Biochemist: The target is a BrnT family toxin from an Omnitrophica bacterium: MRIKGFDWNRWNIEHIDRHSVTPQEVEEACYNQPISRKTKNGLYIVYGQTDAGRYLFIVVRYNPQGIVYVITARIMTKKEQIYYHKRR

The starting binder is a nanobody, numbered sequentially rather than by an antibody scheme: QVQLVESGGGLVQPGRSLRLSCAASGYDVKGGYLAWYRQAPGKQRELVASIFIDDITDYADSVKGRFTISRDNGKNTVYLQMNSLKPEDTAVYYCNVNGPQYWGQGTQVTVSS

A model of the two together, with the target as the first chain:
């Protein structure tokens, strides 16, 4: 998956704010040694770290033009961090 | 095309329980991102609970410990078990998938003496 941009709106900005995650942090994590995997229903999971080192678990819809819509973002669980370290 | 049909709403007394169901078609619940939202009169629609891969769940603070989201992959259905209901839980509850992409019609929950 190659990300060319992000589709931010009030809904998804407010949604990730519930997890104390900002759009900038999501973008950092998506470009900083990310691991992604495709799941069903047109979704991708992106695992990455912010510049400050926060481990983010990010769920996006991806379109062919490379613009992602961020559905949710949160801190990785411990199991997810283990997965991320094994794959990066 | 995705269709989501909620059921299980009703009028109940405070302290009682309800279980909401959302039957999905055209969307795979097993590998999906599914959520319950609610909207009270005069308020914005708010997230109640979500479930994703590996049954990782998330809850609004106002419902933690009282509500449980779950799914039955064989029936392609997601549930919201609502215990210890309070008047402030009164709202229309919506099933949702993939963020604001697809919504059900909603089911009314009223908690009143």
């Amino acid at each position: 998956m190659r990300i060319k941009g992000f589709d931010w709106n009030r809904w998804n900005i407010e949604h990730i704010d519930r997890h104390s995650v900002t759009p900038q942090e999501v973008e950092e994590a998506c470009y900083n040694q990310p691991i992604s995997r495709k799941t069903k229903n047109g979704l991708y999971i992106v695992y990455g770290q912010t510049d400050a080192g926060r481990y983010l678990f990010i769920v996006v819809r991806y379109n062919p033009q490379g613009i992602v819509y961020v559905i949710t973002a949160r801190i990785m669980t411990k199991k997810e961090q283990i997965y991320y370290h094994k794959r990066r | 095309q995705v269709q989501l049909v909620e059921s299980g709403g009703g009028l109940v007394q405070p302290g009682r329980s309800l279980r909401l169901s959302c039957a999905a078609s055209g969307y795979d619940v097993k590998g999906g991102y599914l959520a319950w939202y609610r909207q009270a009169p005069g308020k914005q629609r708010e997230l109640v609970a979500s479930i994703f891969i590996d049954d990782i769940t998330d809850y609004a603070d106002s419902v933690k410990g009282r509500f449980t989201i779950s799914r039955d992959n064989g029936k392609n259905t997601v549930y919201l078990q609502m215990n210890s209901l309070k008047p402030e839980d009164t709202a229309v509850y919506y099933c949702n998938v993939n963020g604001p992409q697809y919504w059900g019609q909603g089911t009314q929950v009223t908690v009143s003496s």

What does the site look like?

Structural biologist: The target's strands offer a hydrophobic patch of L43, I45, F57, V59 and I71, bordered by basic K40, R61 and R74. Its helices contribute W11 and R18. All three nanobody CDRs make contact, as do framework residues Y37 and L47. Every structure and outcome here is a model prediction, so experiments might show something different.

Biochemist: The first trial is N98K in CDR3. Is predicted binding up, down or flat?

Structural biologist: Down, sharply. N98 packs against the target's L43 and hydrogen-bonds with R61 and the N41 backbone. The lysine variant has no reliable pose, but a longer, positive side chain plausibly fits badly so near an arginine.

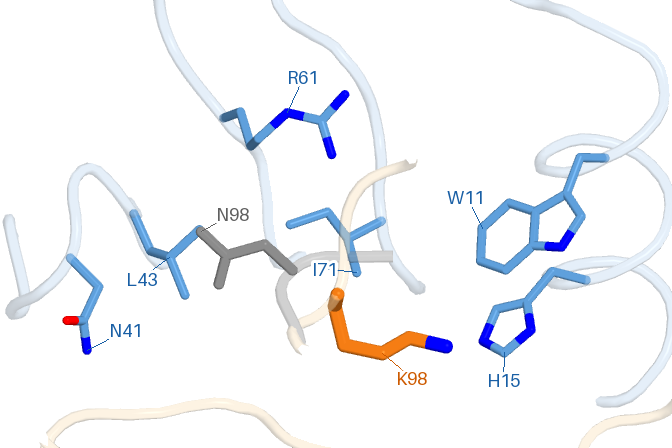
N98K with target residues including N41, L43 and R61; close-ups show old side chains in gray, new ones in orange and the target in blue. Throughout, dashed lines are the polar contacts of just the one model drawn; the text counts only contacts that most of the models share.

Biochemist: Does Y27Q in CDR1, with I56L in CDR2, reduce predicted binding?

Structural biologist: Yes, greatly. Y27 rests against the target's N41, while I56 only grazes its R74. The variant cannot be placed with confidence. Losing the tyrosine's flat ring may matter, but either mutation could be responsible.

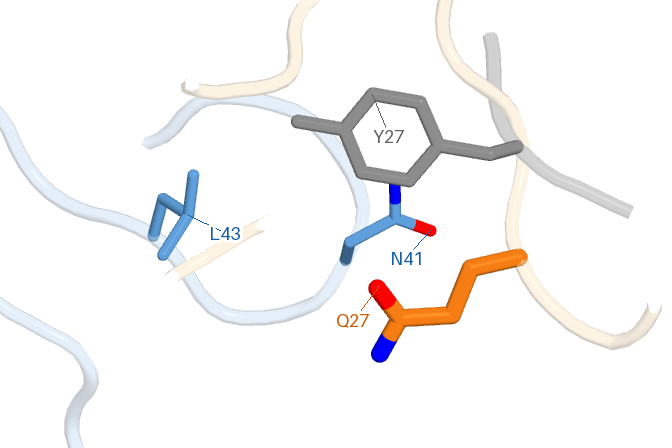
Y27Q beside the target's N41 and L43.

Biochemist: Is modelled binding worse or better with N98G and P100R?

Structural biologist: Much worse. P100 lies against the target's W11 and Y69, aromatic rings that suit a proline. Arginine gives up that compact shape, and glycine removes the N98 side chain. No dependable pose emerges; together they may loosen CDR3.

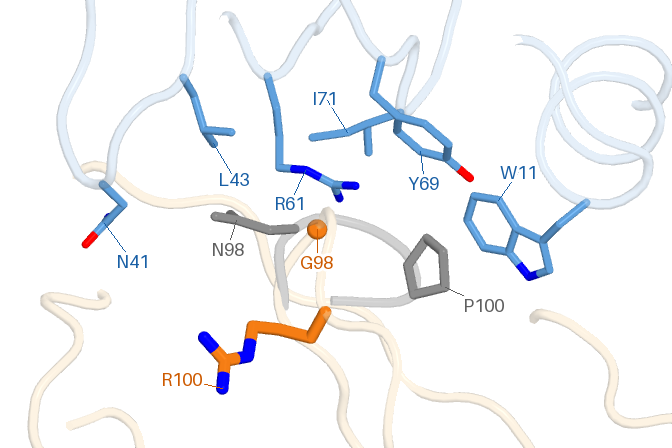
P100R and N98G with the target's W11, N41, R61 and Y69.

Biochemist: Next is G32P in CDR1. Does the prediction go up, down or stay flat?

Structural biologist: Up. Glycine hardly reaches the target's N41, whereas proline packs against its T39, L43, I45 and V59, probably covering hydrophobic surface while stiffening the loop. Other contacts shift. The binder's F52 leaves I45 and V59 for R74, its I53 gains F57, its D58 loses a hydrogen bond to H19, and its K30 comes close to the like-charged K40. G32P joins the baseline.

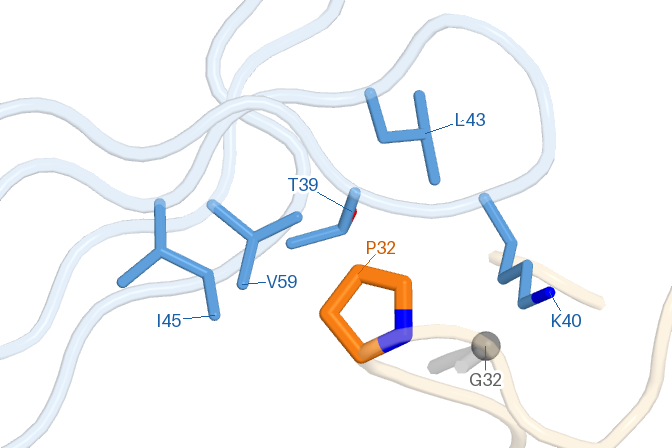
G32P with the target's T39, K40, L43, I45 and V59.

Biochemist: Does I56A weaken predicted binding?

Structural biologist: Yes, substantially. In this baseline, I56 packs against the target's T77. The alanine variant's pose is uncertain, but a lone methyl group is probably too short to preserve that packing.

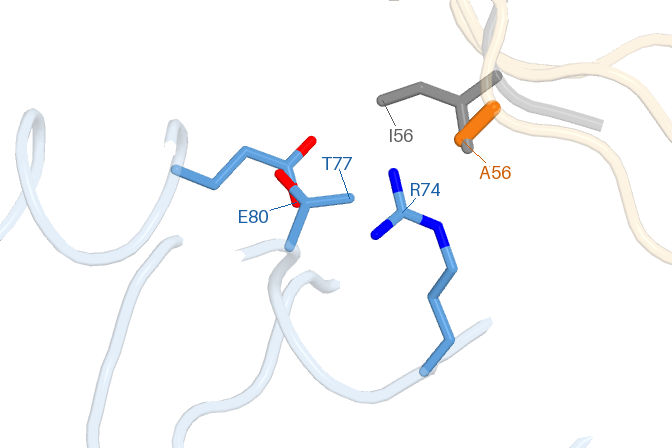
I56A near the target's R74, T77 and E80.

Biochemist: Is binding expected to be worse or better with Y27K?

Structural biologist: Far worse. The tyrosine ring on the target's N41 gives way to a flexible, charged chain, and the model finds no convincing arrangement. As a single mutation, this shows that position 27 is sensitive, perhaps because the ring supports both the contact and the shape of CDR1.

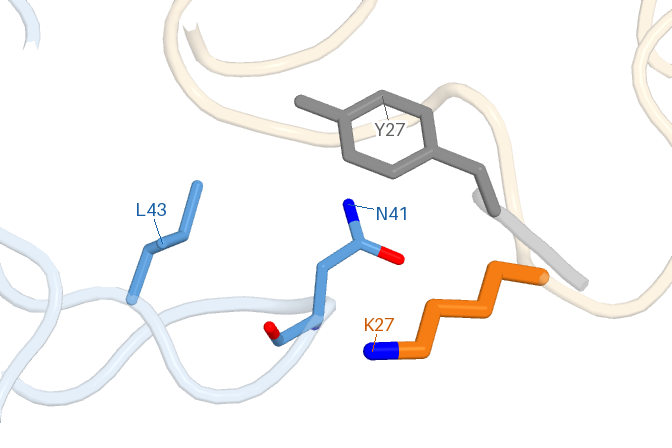
Y27K beside the target's N41 and L43.

Biochemist: Up, down or flat for predicted binding after D54N and I56A in CDR2?

Structural biologist: Well down. D54 has no consistent partner, and asparagine only brushes the target's R37. Alanine replaces the packing on its T77 with glancing contacts there and at R74. I56A already does badly alone, so we learn little about D54N.

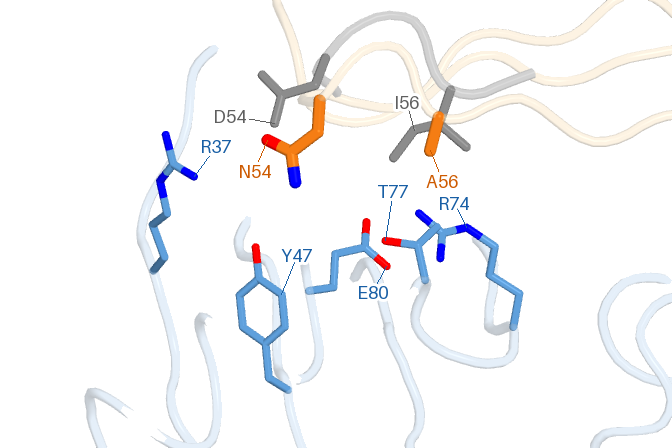
I56A and D54N with the target's R37, R74, T77 and E80.

Biochemist: Do Y27N, Y33K and Y102K together reduce modelled binding?

Structural biologist: Yes, heavily. Besides Y27's contact with the target's N41, this puts at risk Y33, which hydrogen-bonds to its H15 and packs on I71 and T72. Y102, in CDR3, has no regular partner. There is no trustworthy new pose. Removing aromatic rings and adding positive charge near a basic site could both hurt.

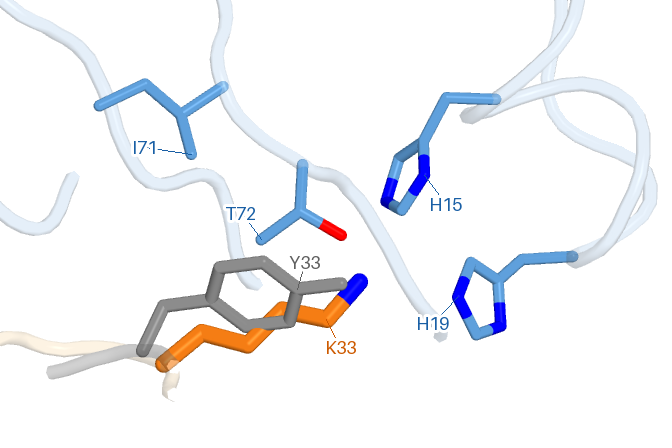
Y33K with the target's H15, H19, I71 and T72.

Biochemist: Is the prediction worse or better with Y33F, F52H and I53L?

Structural biologist: Considerably worse. F33 keeps the packing on the target's I71 and T72 and touches H15, but has no hydroxyl for the hydrogen bond. F52 packs on the target's F57 and R74, whereas the smaller, more polar histidine only skims T72 and R74. L53 retains I45 and F57, and the binder's D58 gains a salt bridge to R18. The losses at 33 and 52 are likely causes, though neither is isolated.

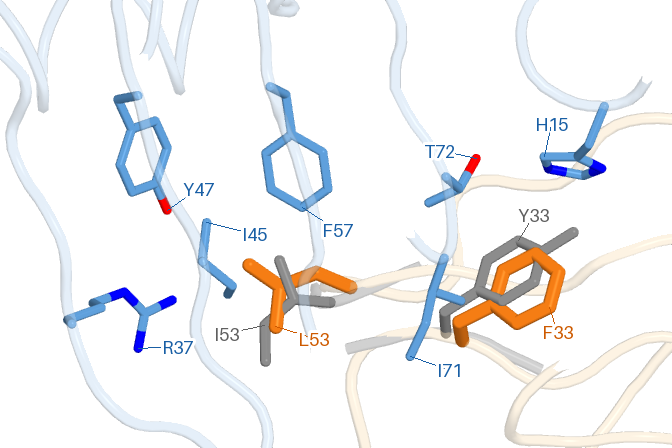
Y33F and I53L with the target's H15, I45, F57, I71 and T72.

Biochemist: What about P32G, F52Y and I53L: predicted binding up, down or flat?

Structural biologist: Down. Glycine trades proline's hydrophobic packing for light contact with the target's N41 and L43. Y52 leaves the target's F57, packs on V59 and T72 and hydrogen-bonds to R74, while L53 keeps isoleucine's partners. The binder gains contacts elsewhere, including R45 with the target's W11, but I56 loses T77. The lost packing may outweigh the gains.

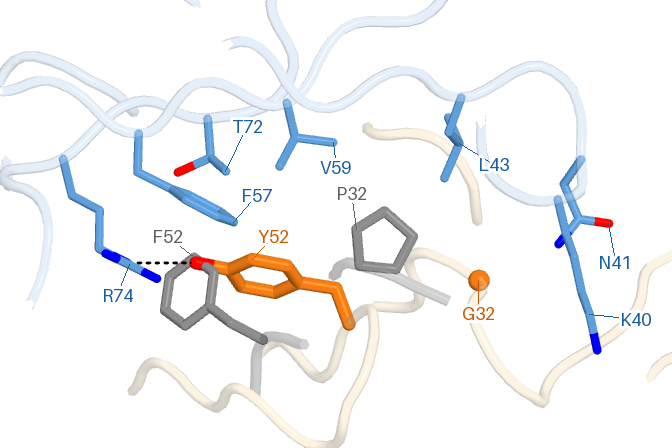
F52Y and P32G with the target's N41, L43, F57, V59, T72 and R74.

Biochemist: Does Y27Q with K30I in CDR1 lower predicted binding?

Structural biologist: Yes, by a wide margin. Isoleucine removes the positive charge near the target's K40, which ought to ease repulsion, but glutamine removes the ring on its N41. The pose is unresolved. Given Y27K, I suspect position 27, though K30I is not tested alone.

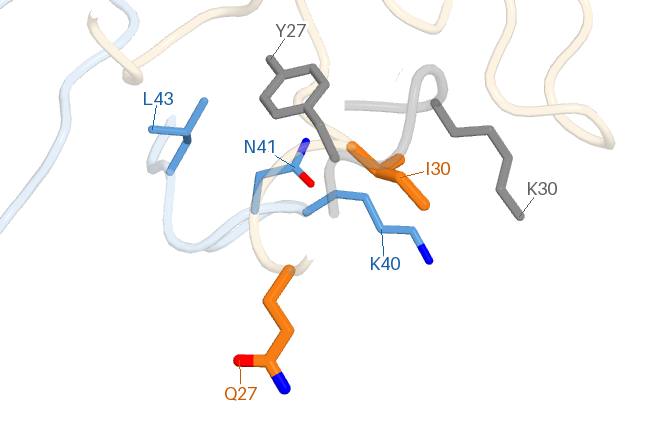
Y27Q and K30I with the target's K40, N41 and L43.

Biochemist: Is modelled binding worse or better with K30E and Q101E?

Structural biologist: Better. E30 packs against the target's K40 and forms a salt bridge, turning repulsion into attraction. In CDR3, Q101 scarcely meets the target's R61, but E101 forms a salt bridge with it. Complementing the basic rim probably explains the gain, though we cannot divide the credit. Both mutations enter the baseline.

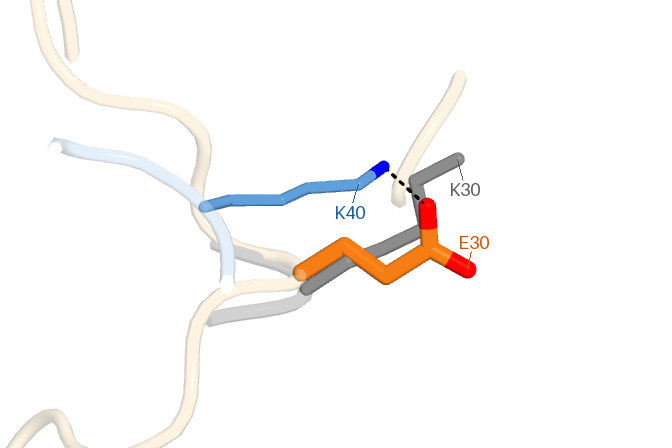
K30E beside the target's K40.

Biochemist: After P32G, I53P and D54N, is expected binding up, down or flat?

Structural biologist: Up. Glycine again gives up proline's packing, but P53 now contacts the target's I45 and V59, where isoleucine contacted I45 and F57. D54 only grazed the target's R37; neutral N54 packs on its F57 and hydrogen-bonds to E80, which an aspartate would tend to repel. The binder's G31 gains a backbone hydrogen bond to T39, while its D28 loses a salt bridge to K40. CDR2 seems to take over part of the patch that P32 covered. All three mutations carry forward as a set.

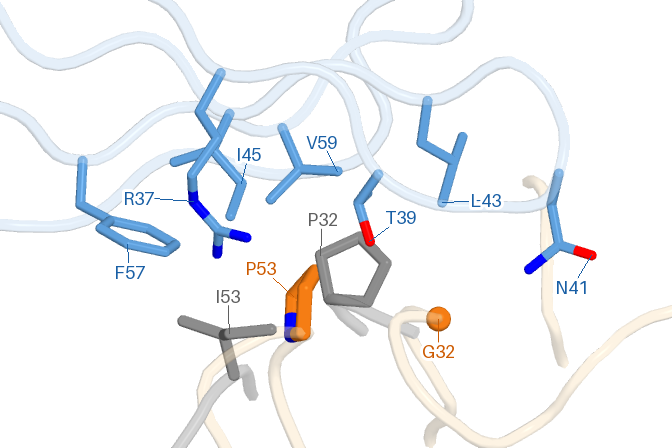
P32G and I53P with the target's T39, L43, I45, F57 and V59.

Biochemist: Do E30W and P53F reduce binding in the model?

Structural biologist: Yes, severely. Tryptophan cannot keep E30's salt bridge to the target's K40, and phenylalanine is much bulkier than the proline against its I45 and V59. Without a credible pose, lost charge pairing and crowding are only possible explanations.

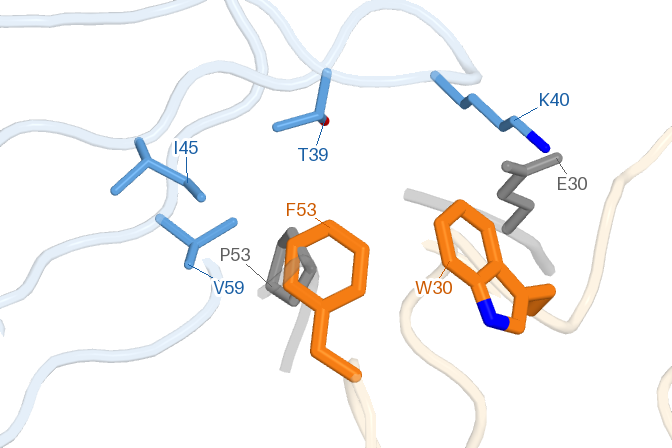
P53F and E30W with the target's T39, K40, I45 and V59.

Biochemist: Is predicted binding worse or better with T57I in CDR2?

Structural biologist: Much worse. Neither threonine nor isoleucine makes a lasting contact with the target, so the contacts do not explain this result.

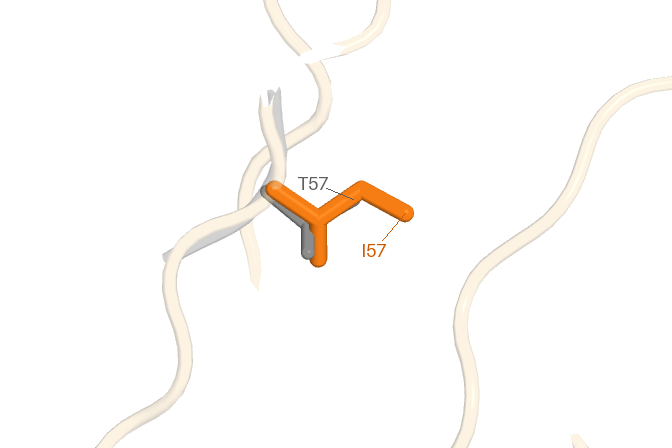
T57I on the binder, with no target residue close enough to be drawn.

Biochemist: And E30K, N54D and E101Q: is the prediction up, down or flat?

Structural biologist: Steeply down, and the pose is unreliable. These reversions remove the acidic partners of the target's K40 and R61 and put a negative charge where N54 bonds to its E80. Only I53P now differs from the starting sequence, so that proline apparently needs at least some of its accompanying mutations.

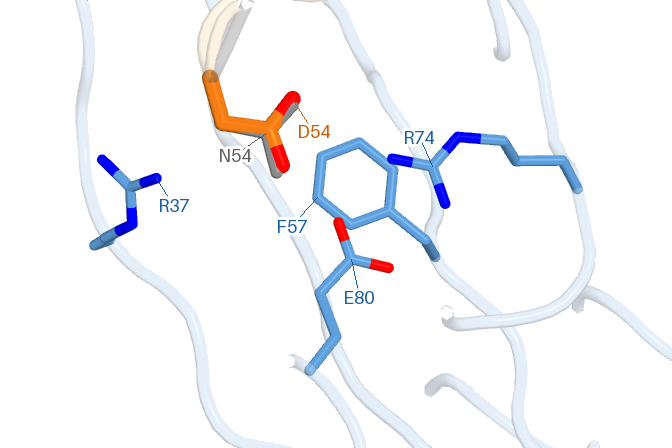
N54D with the target's R37, F57, R74 and E80.

Biochemist: Which design comes out best overall?

Structural biologist: The one carrying K30E, I53P, D54N and Q101E, with glycine restored at 32. It is predicted to bind far better than the starting nanobody, with a confidently modelled interface: QVQLVESGGGLVQPGRSLRLSCAASGYDVEGGYLAWYRQAPGKQRELVASIFPNDITDYADSVKGRFTISRDNGKNTVYLQMNSLKPEDTAVYYCNVNGPEYWGQGTQVTVSS

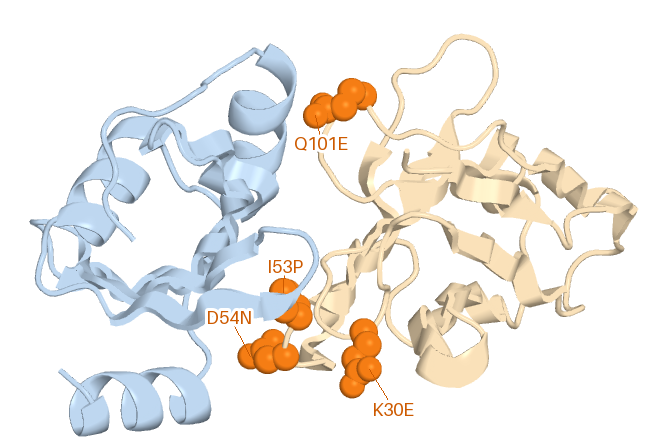
The whole final complex, with the target pale blue, the binder pale orange and side chains that differ from the start as orange spheres.

Biochemist: So what does this target want from a binder?

Structural biologist: The predictions favor compact nonpolar packing on its I45 and V59, supplied by proline at binder position 32 or, in the best design, at 53 alongside N54. That neutral asparagine meets the target's F57 and E80. They also favor glutamates at 30 and 101, facing the target's K40 and R61.

Among the original binder residues, they favor keeping Y27 against N41, Y33 with its hydroxyl on H15, F52 against F57 and R74, and the branched I56 on T77. In CDR3, N98 and P100 finish against the target's I71 and W11. Support is most direct at 27, 56 and 98, where single mutations are tested.

The predictions disfavor lysine at 27 or 98, alanine at 56 and, for unclear reasons, isoleucine at 57. Less directly, they argue against stripping aromatic contacts, adding bulk at 30 and 53 together, or placing positive charge against this target's basic rim.